# Editing a nanobody against an archaeal KEOPS subunit

The target is a KEOPS complex subunit, or possibly one domain of it, from an unclassified Candidatus Bathyarchaeota archaeon: MAEARIRLTYEDEATARAVHEAISPDNYQAPEGIDVEAEREGAMLRIRVKTRRLRSLLPTLDDLLACVQAAERALEAVEGRKI

The starting binder is a nanobody of 126 residues: DVQLVESGGGLVQAGGSLRVSCAASGRSVSDYNNGWFRQAPGKEREFVAAIYMLRGSTYYADSVKGRFTISRDSAKNTVYLQMNSLKPEDTAVYYCAAGLTFTINGPIRESDFDYWGQGTQVTVSS

A model of the two together, with the target as the first chain:
Amino acid sequence: MAEARIRLTYEDEATARAVHEAISPDNYQAPEGIDVEAEREGAMLRIRVKTRRLRSLLPTLDDLLACVQAAERALEAVEGRKI
Amino acid sequence: DVQLVESGGGLVQAGGSLRVSCAASGRSVSDYNNGWFRQAPGKEREFVAAIYMLRGSTYYADSVKGRFTISRDSAKNTVYLQMNSLKPEDTAVYYCAAGLTFTINGPIRESDFDYWGQGTQVTVSS
């Protein structure tokens, strides 16, 4: 079992909440054999990625961070906000 | 688990250069984020440099930026820290580290790393 952690800090809670929602189980499908959990505390988002094989970790992290980036860019476009 | 052993430390005159190495065993260095920290006598261990596993992005403390370069050689399973234009304030024990915590939009911390070497002494004389 391998685990990676991602710690994201934003300027405000609203941004963190929107990114958290974008990667929730309703909006993000983790690959088989991989468990993705996200917790928000104020403007900080902590993501844990667990997999049985370390080799699966890199592609999953890459995809997840791309999803986070896409959410951040969408927020900038709609709200005119800089992240 | 990965085991880390530093080498290449020594005594060097100010303005000189030195490369320290971190040999890994048990796992590939490419499976982790790799970092270098240092601790001078009477001070807390401080961040020096990191290289992330995903895209090989590098990060440096402001005090070493432009002078130090972190790199890795997957074939030799080794992480390097090339230190140029050395100053007496660079004198410290240098520690190699490996871990799987990614910090984004914030300072890289000791707690981002789970595995540590024993350290190698670098002494820069004036």

The site combines a target strand, Glu3 to Thr9, with neighbouring loop residues and a leucine-rich helical surface spanning Leu57 to Glu72. The binder's CDR3 loop runs along the strand, hydrogen bonding backbone to backbone, while CDR2 meets the helical surface. Residues are numbered sequentially along each chain, without an antibody numbering scheme. All structures and binding effects here are computed, and none is measured.

## 1. p.Arg55Pro

The p.Arg55Pro variant seems, in the prediction, to bind about as strongly as the starting design. Binder Arg55, in CDR2, forms a salt bridge with target Asp62, whereas proline makes no lasting contact. The bridge apparently contributes little here. The edit is not kept.

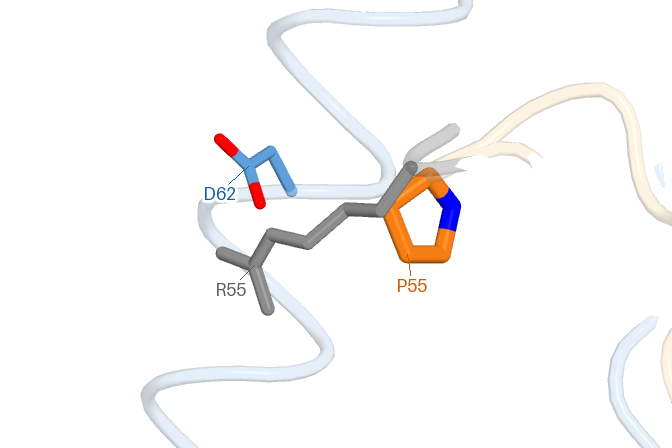
Close-up of p.Arg55Pro near target Asp62, with the old side chain gray, the new one orange and target residues blue. Throughout, dashed lines are the polar contacts of just the one model drawn; a bond that most other predictions lack is treated as absent in the text.

## 2. p.Phe102Ser

The binder is altered by p.Phe102Ser, and its predicted grip loosens. In CDR3, Phe102 hydrogen bonds through its backbone to target Arg5 and Arg7 and rests against Ile6 and Leu61. The serine variant has no reliable placement. Serine can offer the same backbone bonds, so the missing hydrophobic ring is the likely cause. Phe102 stays.

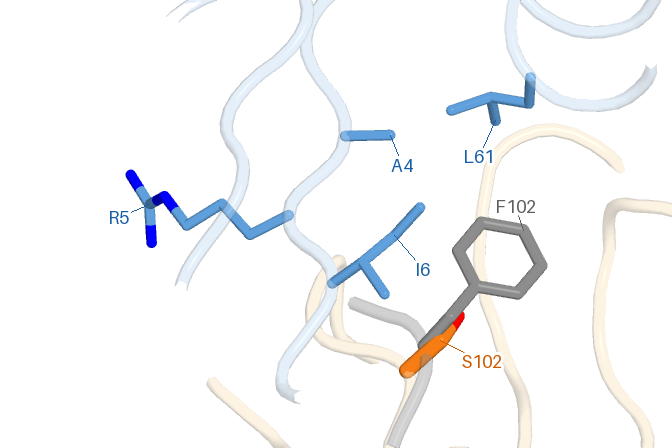
The p.Phe102Ser edit with target Ala4, Arg5, Ile6 and Leu61.

## 3. p.Asp114Gln

The computed effect of p.Asp114Gln is reduced engagement of the target. Asp114, in CDR3, forms a salt bridge with target Arg5. Glutamine is longer and uncharged, and the model cannot position this variant with confidence. A negative charge probably helps beside the arginine-bearing strand, and the aspartate remains.

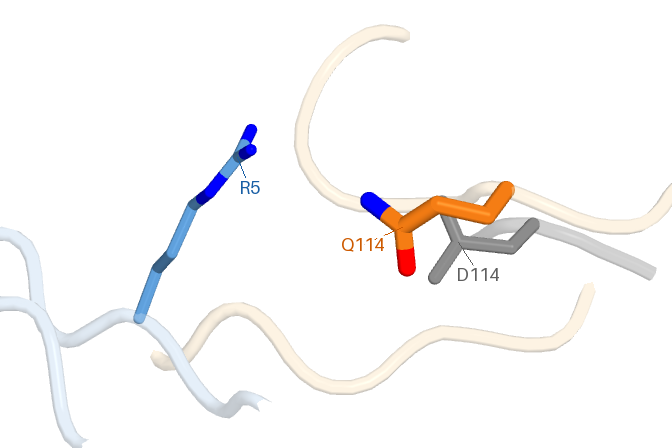
The p.Asp114Gln edit beside target Arg5.

## 4. p.Asp112Arg

Once p.Asp112Arg is in the sequence, predicted affinity is lower. Asp112, also in CDR3, pairs with target Arg7. Reversing its charge plausibly turns attraction into repulsion, although no dependable binding geometry emerges to show this. The edit is dropped.

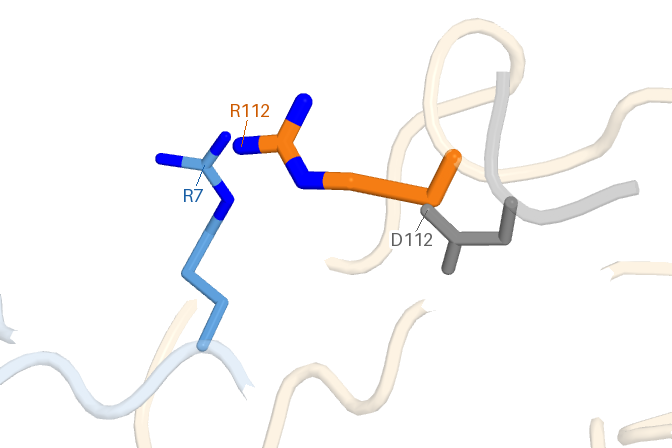
The p.Asp112Arg edit beside target Arg7.

## 5. p.Glu110Ala

With p.Glu110Ala, binding is expected to stay about level. Neither glutamate nor alanine at this CDR3 position touches the target consistently, which suggests that an acidic residue needs a partner to be useful. The starting design remains the best design so far.

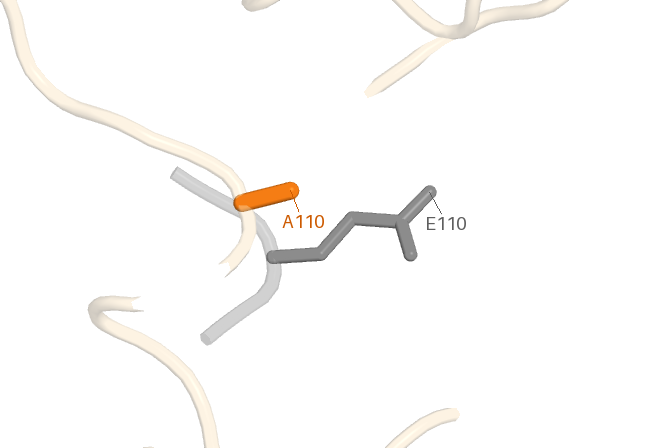
The p.Glu110Ala edit, with no target residue close enough to be drawn.

## 6. p.Asn105His

The p.Asn105His variant appears in the model to bind far more strongly. Asn105, in CDR3, hydrogen bonds to the backbone of target Thr9. Histidine instead lies against target Tyr10 and Glu72 and hydrogen bonds to the latter. Elsewhere, binder Leu54 gains contact with target Asp62. A ring with polar nitrogens plausibly suits this partly aromatic, partly polar patch. This becomes the best design so far.

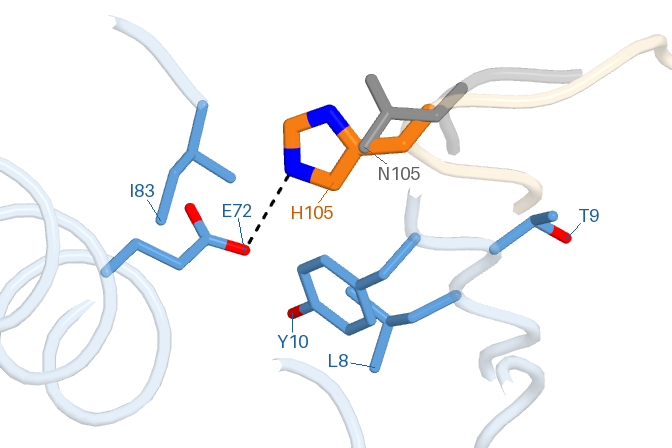
The p.Asn105His edit among target Leu8, Thr9, Tyr10, Glu72 and Ile83.

## 7. p.Arg27Val, p.His105Tyr and p.Asp112Thr

The binder receives p.Arg27Val, p.His105Tyr and p.Asp112Thr, and its modelled grip loosens greatly. Arg27, in CDR1, only grazes target Leu54. The other edits replace the histidine at target Tyr10 and Glu72 and remove the charge facing target Arg7. These look costlier, but the variant's position is uncertain and the effects cannot be separated. None is kept.

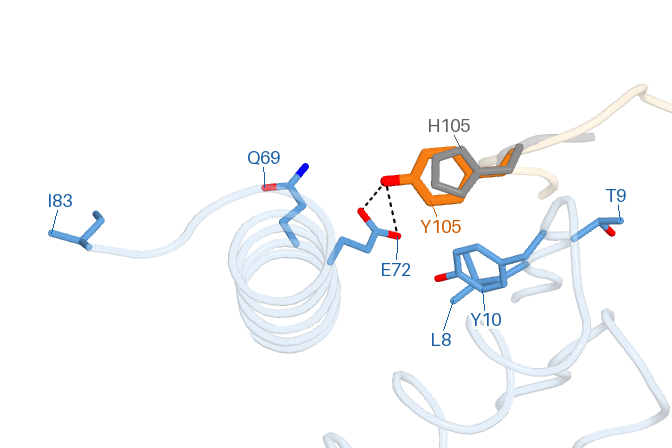
The p.His105Tyr edit with nearby target residues, including Tyr10, Gln69 and Glu72.

## 8. p.Thr103Val, p.Arg109Ser and p.Asp112Tyr

The predicted effect of p.Thr103Val, p.Arg109Ser and p.Asp112Tyr is greatly reduced engagement. All the original residues meet target Arg7: Thr103 with a hydrogen bond, Arg109 at close range despite its like charge, and Asp112 with a salt bridge. No trustworthy complex results. Losing both polar bonds may outweigh any relief from repulsion, and the set is discarded.

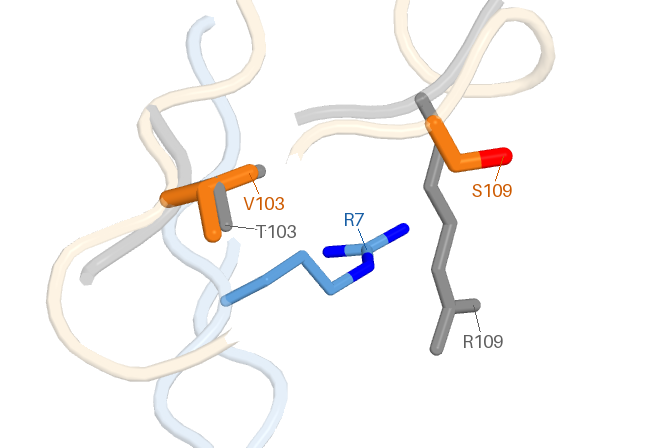
The p.Thr103Val and p.Arg109Ser edits around target Arg7.

## 9. p.Leu100Glu, p.Thr101Ile and p.Phe102Gly

Once p.Leu100Glu, p.Thr101Ile and p.Phe102Gly are present, computed affinity is much lower. This CDR3 stretch pairs with the target strand, covering Ala4, Arg5, Ile6 and nearby Leu61. The candidate finds no convincing fit and is rejected. Glycine removes the ring and makes the backbone more flexible, which echoes candidate 2, though the other edits may contribute.

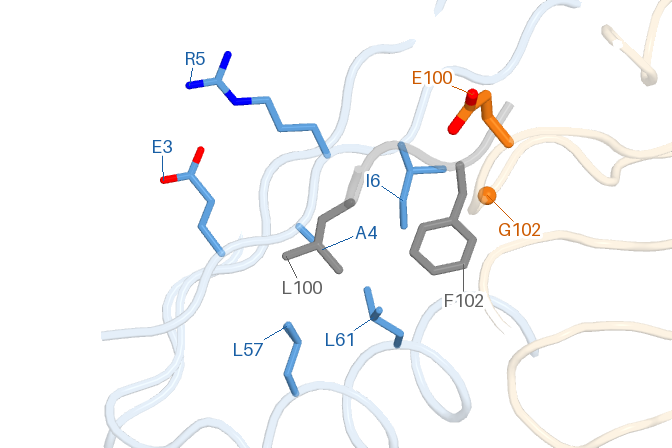
The p.Phe102Gly and p.Leu100Glu edits near target Glu3 to Ile6, Leu57 and Leu61.

## 10. p.Ile104Trp

With p.Ile104Trp, binding is expected to decrease sharply. Ile104, in CDR3, touches target Leu8 and makes backbone hydrogen bonds with Arg7 and Thr9. The tryptophan variant cannot be placed reliably. Its much larger ring may be hard to accommodate in the loop as it stands, and the edit is set aside.

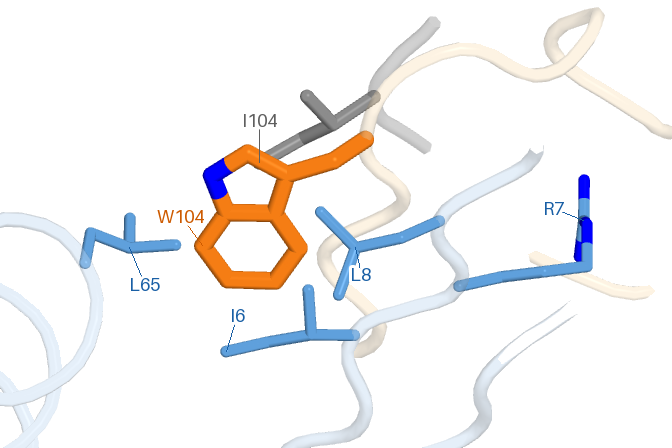
The p.Ile104Trp variant laid onto the earlier design's pose, with target Ile6, Arg7, Leu8 and Leu65.

## 11. p.Asp31Tyr, p.Ser111Gly and p.Asp112Gln

The candidate with p.Asp31Tyr, p.Ser111Gly and p.Asp112Gln seems, by prediction, to bind less strongly. In CDR1, Tyr31 settles against target Leu54, which the aspartate only brushes, and a few contacts appear elsewhere. However, target Arg7 loses its salt bridge to Asp112, its slight contact with Ser111 and its hydrogen bond with the unedited Thr103. The gains apparently do not cover these losses, so the edits are dropped.

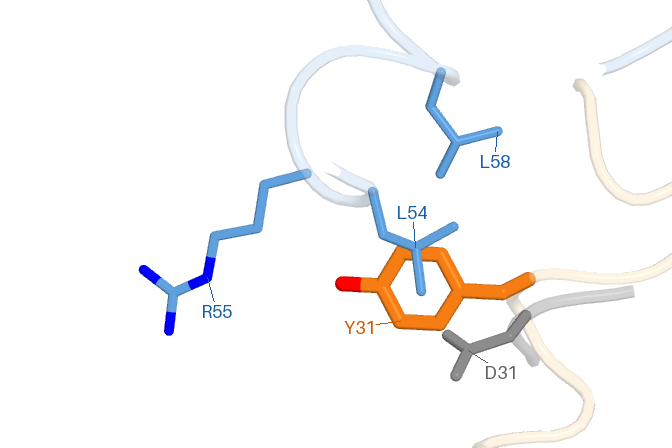
The p.Asp31Tyr edit near target Leu54, Arg55 and Leu58.

## 12. p.Leu100Ile, p.Thr103Val and p.Ile104Trp

The binder is altered by p.Leu100Ile, p.Thr103Val and p.Ile104Trp, and its predicted grip tightens. Ile100 trades contact with target Ala4 for Glu3 and Arg5, keeping its backbone bond. Val103 still touches target Arg7, without threonine's hydrogen bond. Trp104 reaches beyond target Leu8 to Ile6, Leu61, Leu64, Leu65 and Val68, a hydrophobic surface between strand and helix that suits a broad ring. It keeps the backbone bond to Arg7 but not Thr9, and binder His105 loses its hydrogen bond to target Glu72.

The same tryptophan alone fares much worse in candidate 10, so its value depends on its neighbours. One or both accompanying edits may help it settle, but the contacts do not show how. All three enter the best design so far.

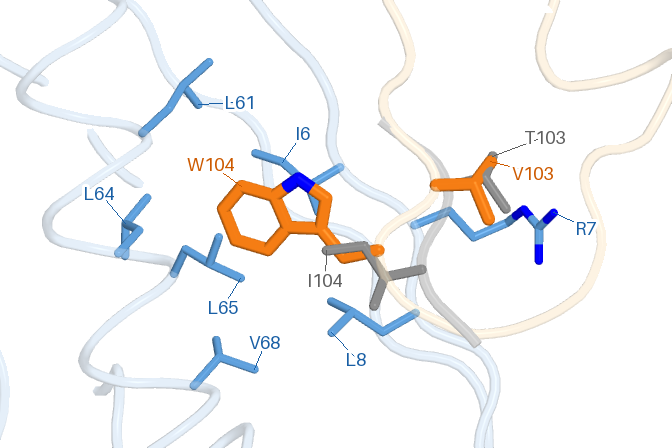
The p.Ile104Trp and p.Thr103Val edits with target Ile6 to Leu8, Leu61, Leu64, Leu65 and Val68.

## 13. p.Leu54Tyr

The modelled effect of p.Leu54Tyr is much weaker engagement. Binder Leu54, in CDR2, nestles against target Leu57 and Leu58, while tyrosine reaches only Leu58. The binder shifts, and its Arg55 loses contact with target Leu58. The larger, more polar ring probably fits this leucine patch poorly. Leucine is retained.

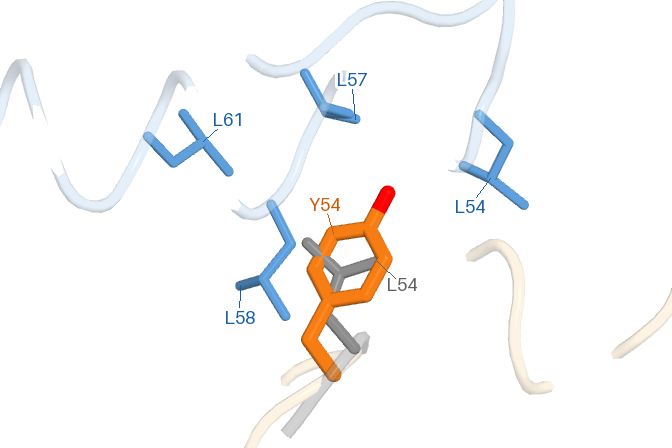
The binder's p.Leu54Tyr edit facing target Leu54, Leu57, Leu58 and Leu61.

## 14. p.Asp112Ile

Once p.Asp112Ile is in the sequence, predicted affinity is far lower. Isoleucine cannot form the salt bridge to target Arg7, and no well-defined complex is obtained. Since this edit adds no positive charge, it suggests that the aspartate's attraction matters in itself. Asp112 stays.

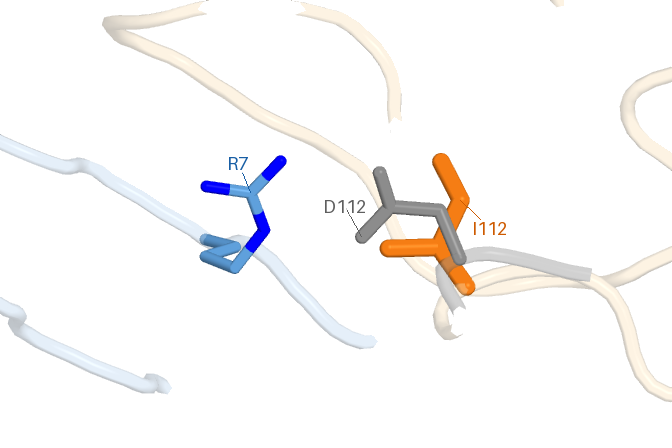
The p.Asp112Ile variant laid onto the earlier design's pose, beside target Arg7.

## 15. p.Leu54Arg, p.Pro107Ile and p.Asp112Ala

With p.Leu54Arg, p.Pro107Ile and p.Asp112Ala, binding is expected to fall steeply. The edits bring a charge to target Leu57 and Leu58, replace a rigid CDR3 proline whose backbone hydrogen bonds to target Arg7, and remove the salt bridge to that arginine. Any of these could explain why the binder's placement becomes uncertain. None is carried forward.

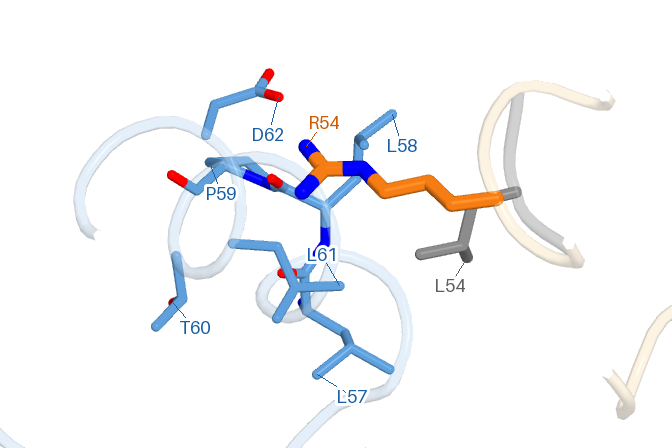
The p.Leu54Arg edit laid onto the earlier design's pose, near target Leu57 to Asp62.

## 16. p.Arg109Leu

The p.Arg109Leu variant appears, as modelled, to bind more strongly. Binder Arg109, in CDR3, lies against target Arg7, bringing positive charges close together. Leucine keeps the contact without the charge, so relief of repulsion is the likely benefit. Unlike candidate 8, this variant also retains Asp112. It becomes the best design so far.

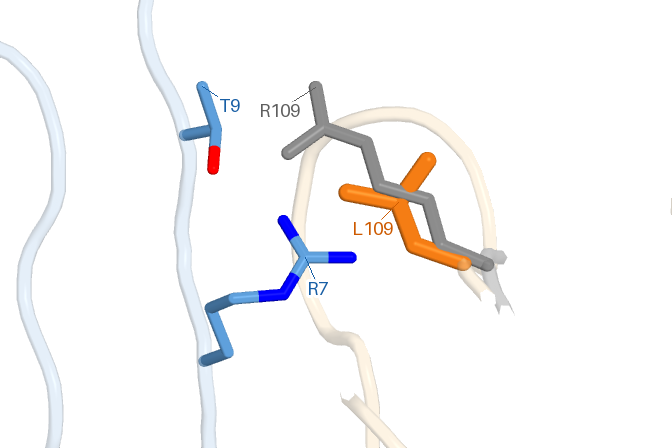
The p.Arg109Leu edit beside target Arg7 and Thr9.

## 17. p.Ile100Gln, p.His105Trp and p.Gly106Met

The binder takes p.Ile100Gln, p.His105Trp and p.Gly106Met, and its computed grip loosens markedly. Ile100 lies against target Glu3 and Arg5. His105 now touches target Leu8, Tyr10 and Ile83 and bonds through its backbone to Thr9, which Gly106 skims. The variant has no credible placement. Added bulk may crowd this end of the strand, but no single edit can be blamed, and all are discarded.

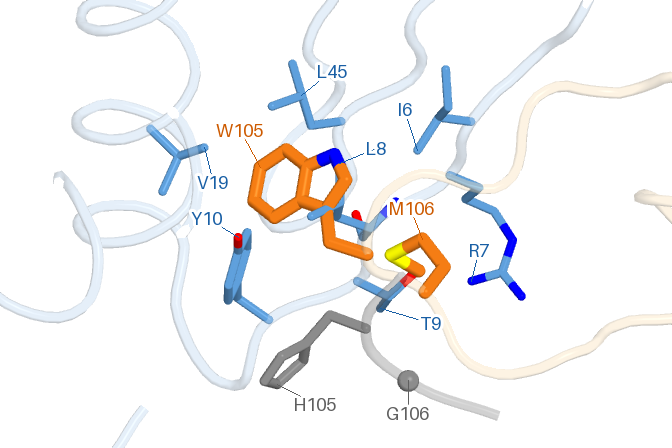
The p.His105Trp and p.Gly106Met edits laid onto the earlier design's pose, with target residues including Ile6 to Tyr10.

## The final design

The best design overall is candidate 16, carrying p.Leu100Ile, p.Thr103Val, p.Ile104Trp, p.Asn105His and p.Arg109Leu. It has a confidently modelled interface and is predicted to bind far better than the start.

Its sequence is: DVQLVESGGGLVQAGGSLRVSCAASGRSVSDYNNGWFRQAPGKEREFVAAIYMLRGSTYYADSVKGRFTISRDSAKNTVYLQMNSLKPEDTAVYYCAAGITFVWHGPILESDFDYWGQGTQVTVSS

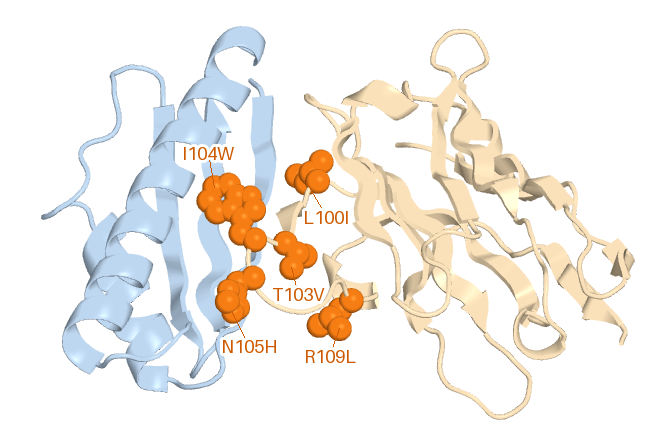
The whole final complex, with the target pale blue, the binder pale orange and side chains that differ from the start as orange spheres.

## What this target wants from a binder

The predictions favor a CDR3 that pairs its backbone with the target strand through binder positions 100 to 105 and covers the adjoining hydrophobic surface. That means a large hydrophobic residue at 102, as phenylalanine provides, and tryptophan at 104 when accompanied by Ile100 and Val103. Histidine at 105, beside target Tyr10, gives the clearest gain from a single edit.

Around target Arg7, the predictions favor a negative charge at binder position 112 and an uncharged leucine at 109. Every candidate that replaces Asp112 fares worse. Asp114 also seems worth keeping, although its bridge to target Arg5 is not among the final contacts. In CDR2, leucine at 54 suits target Leu57 and Leu58, while binder positions 55 and 110 tolerate the substitutions tried.

The changes to avoid, on these predictions, are shrinking Phe102, placing positive charge beside target Arg7, putting tyrosine at binder position 54 and introducing Trp104 without the neighbouring edits.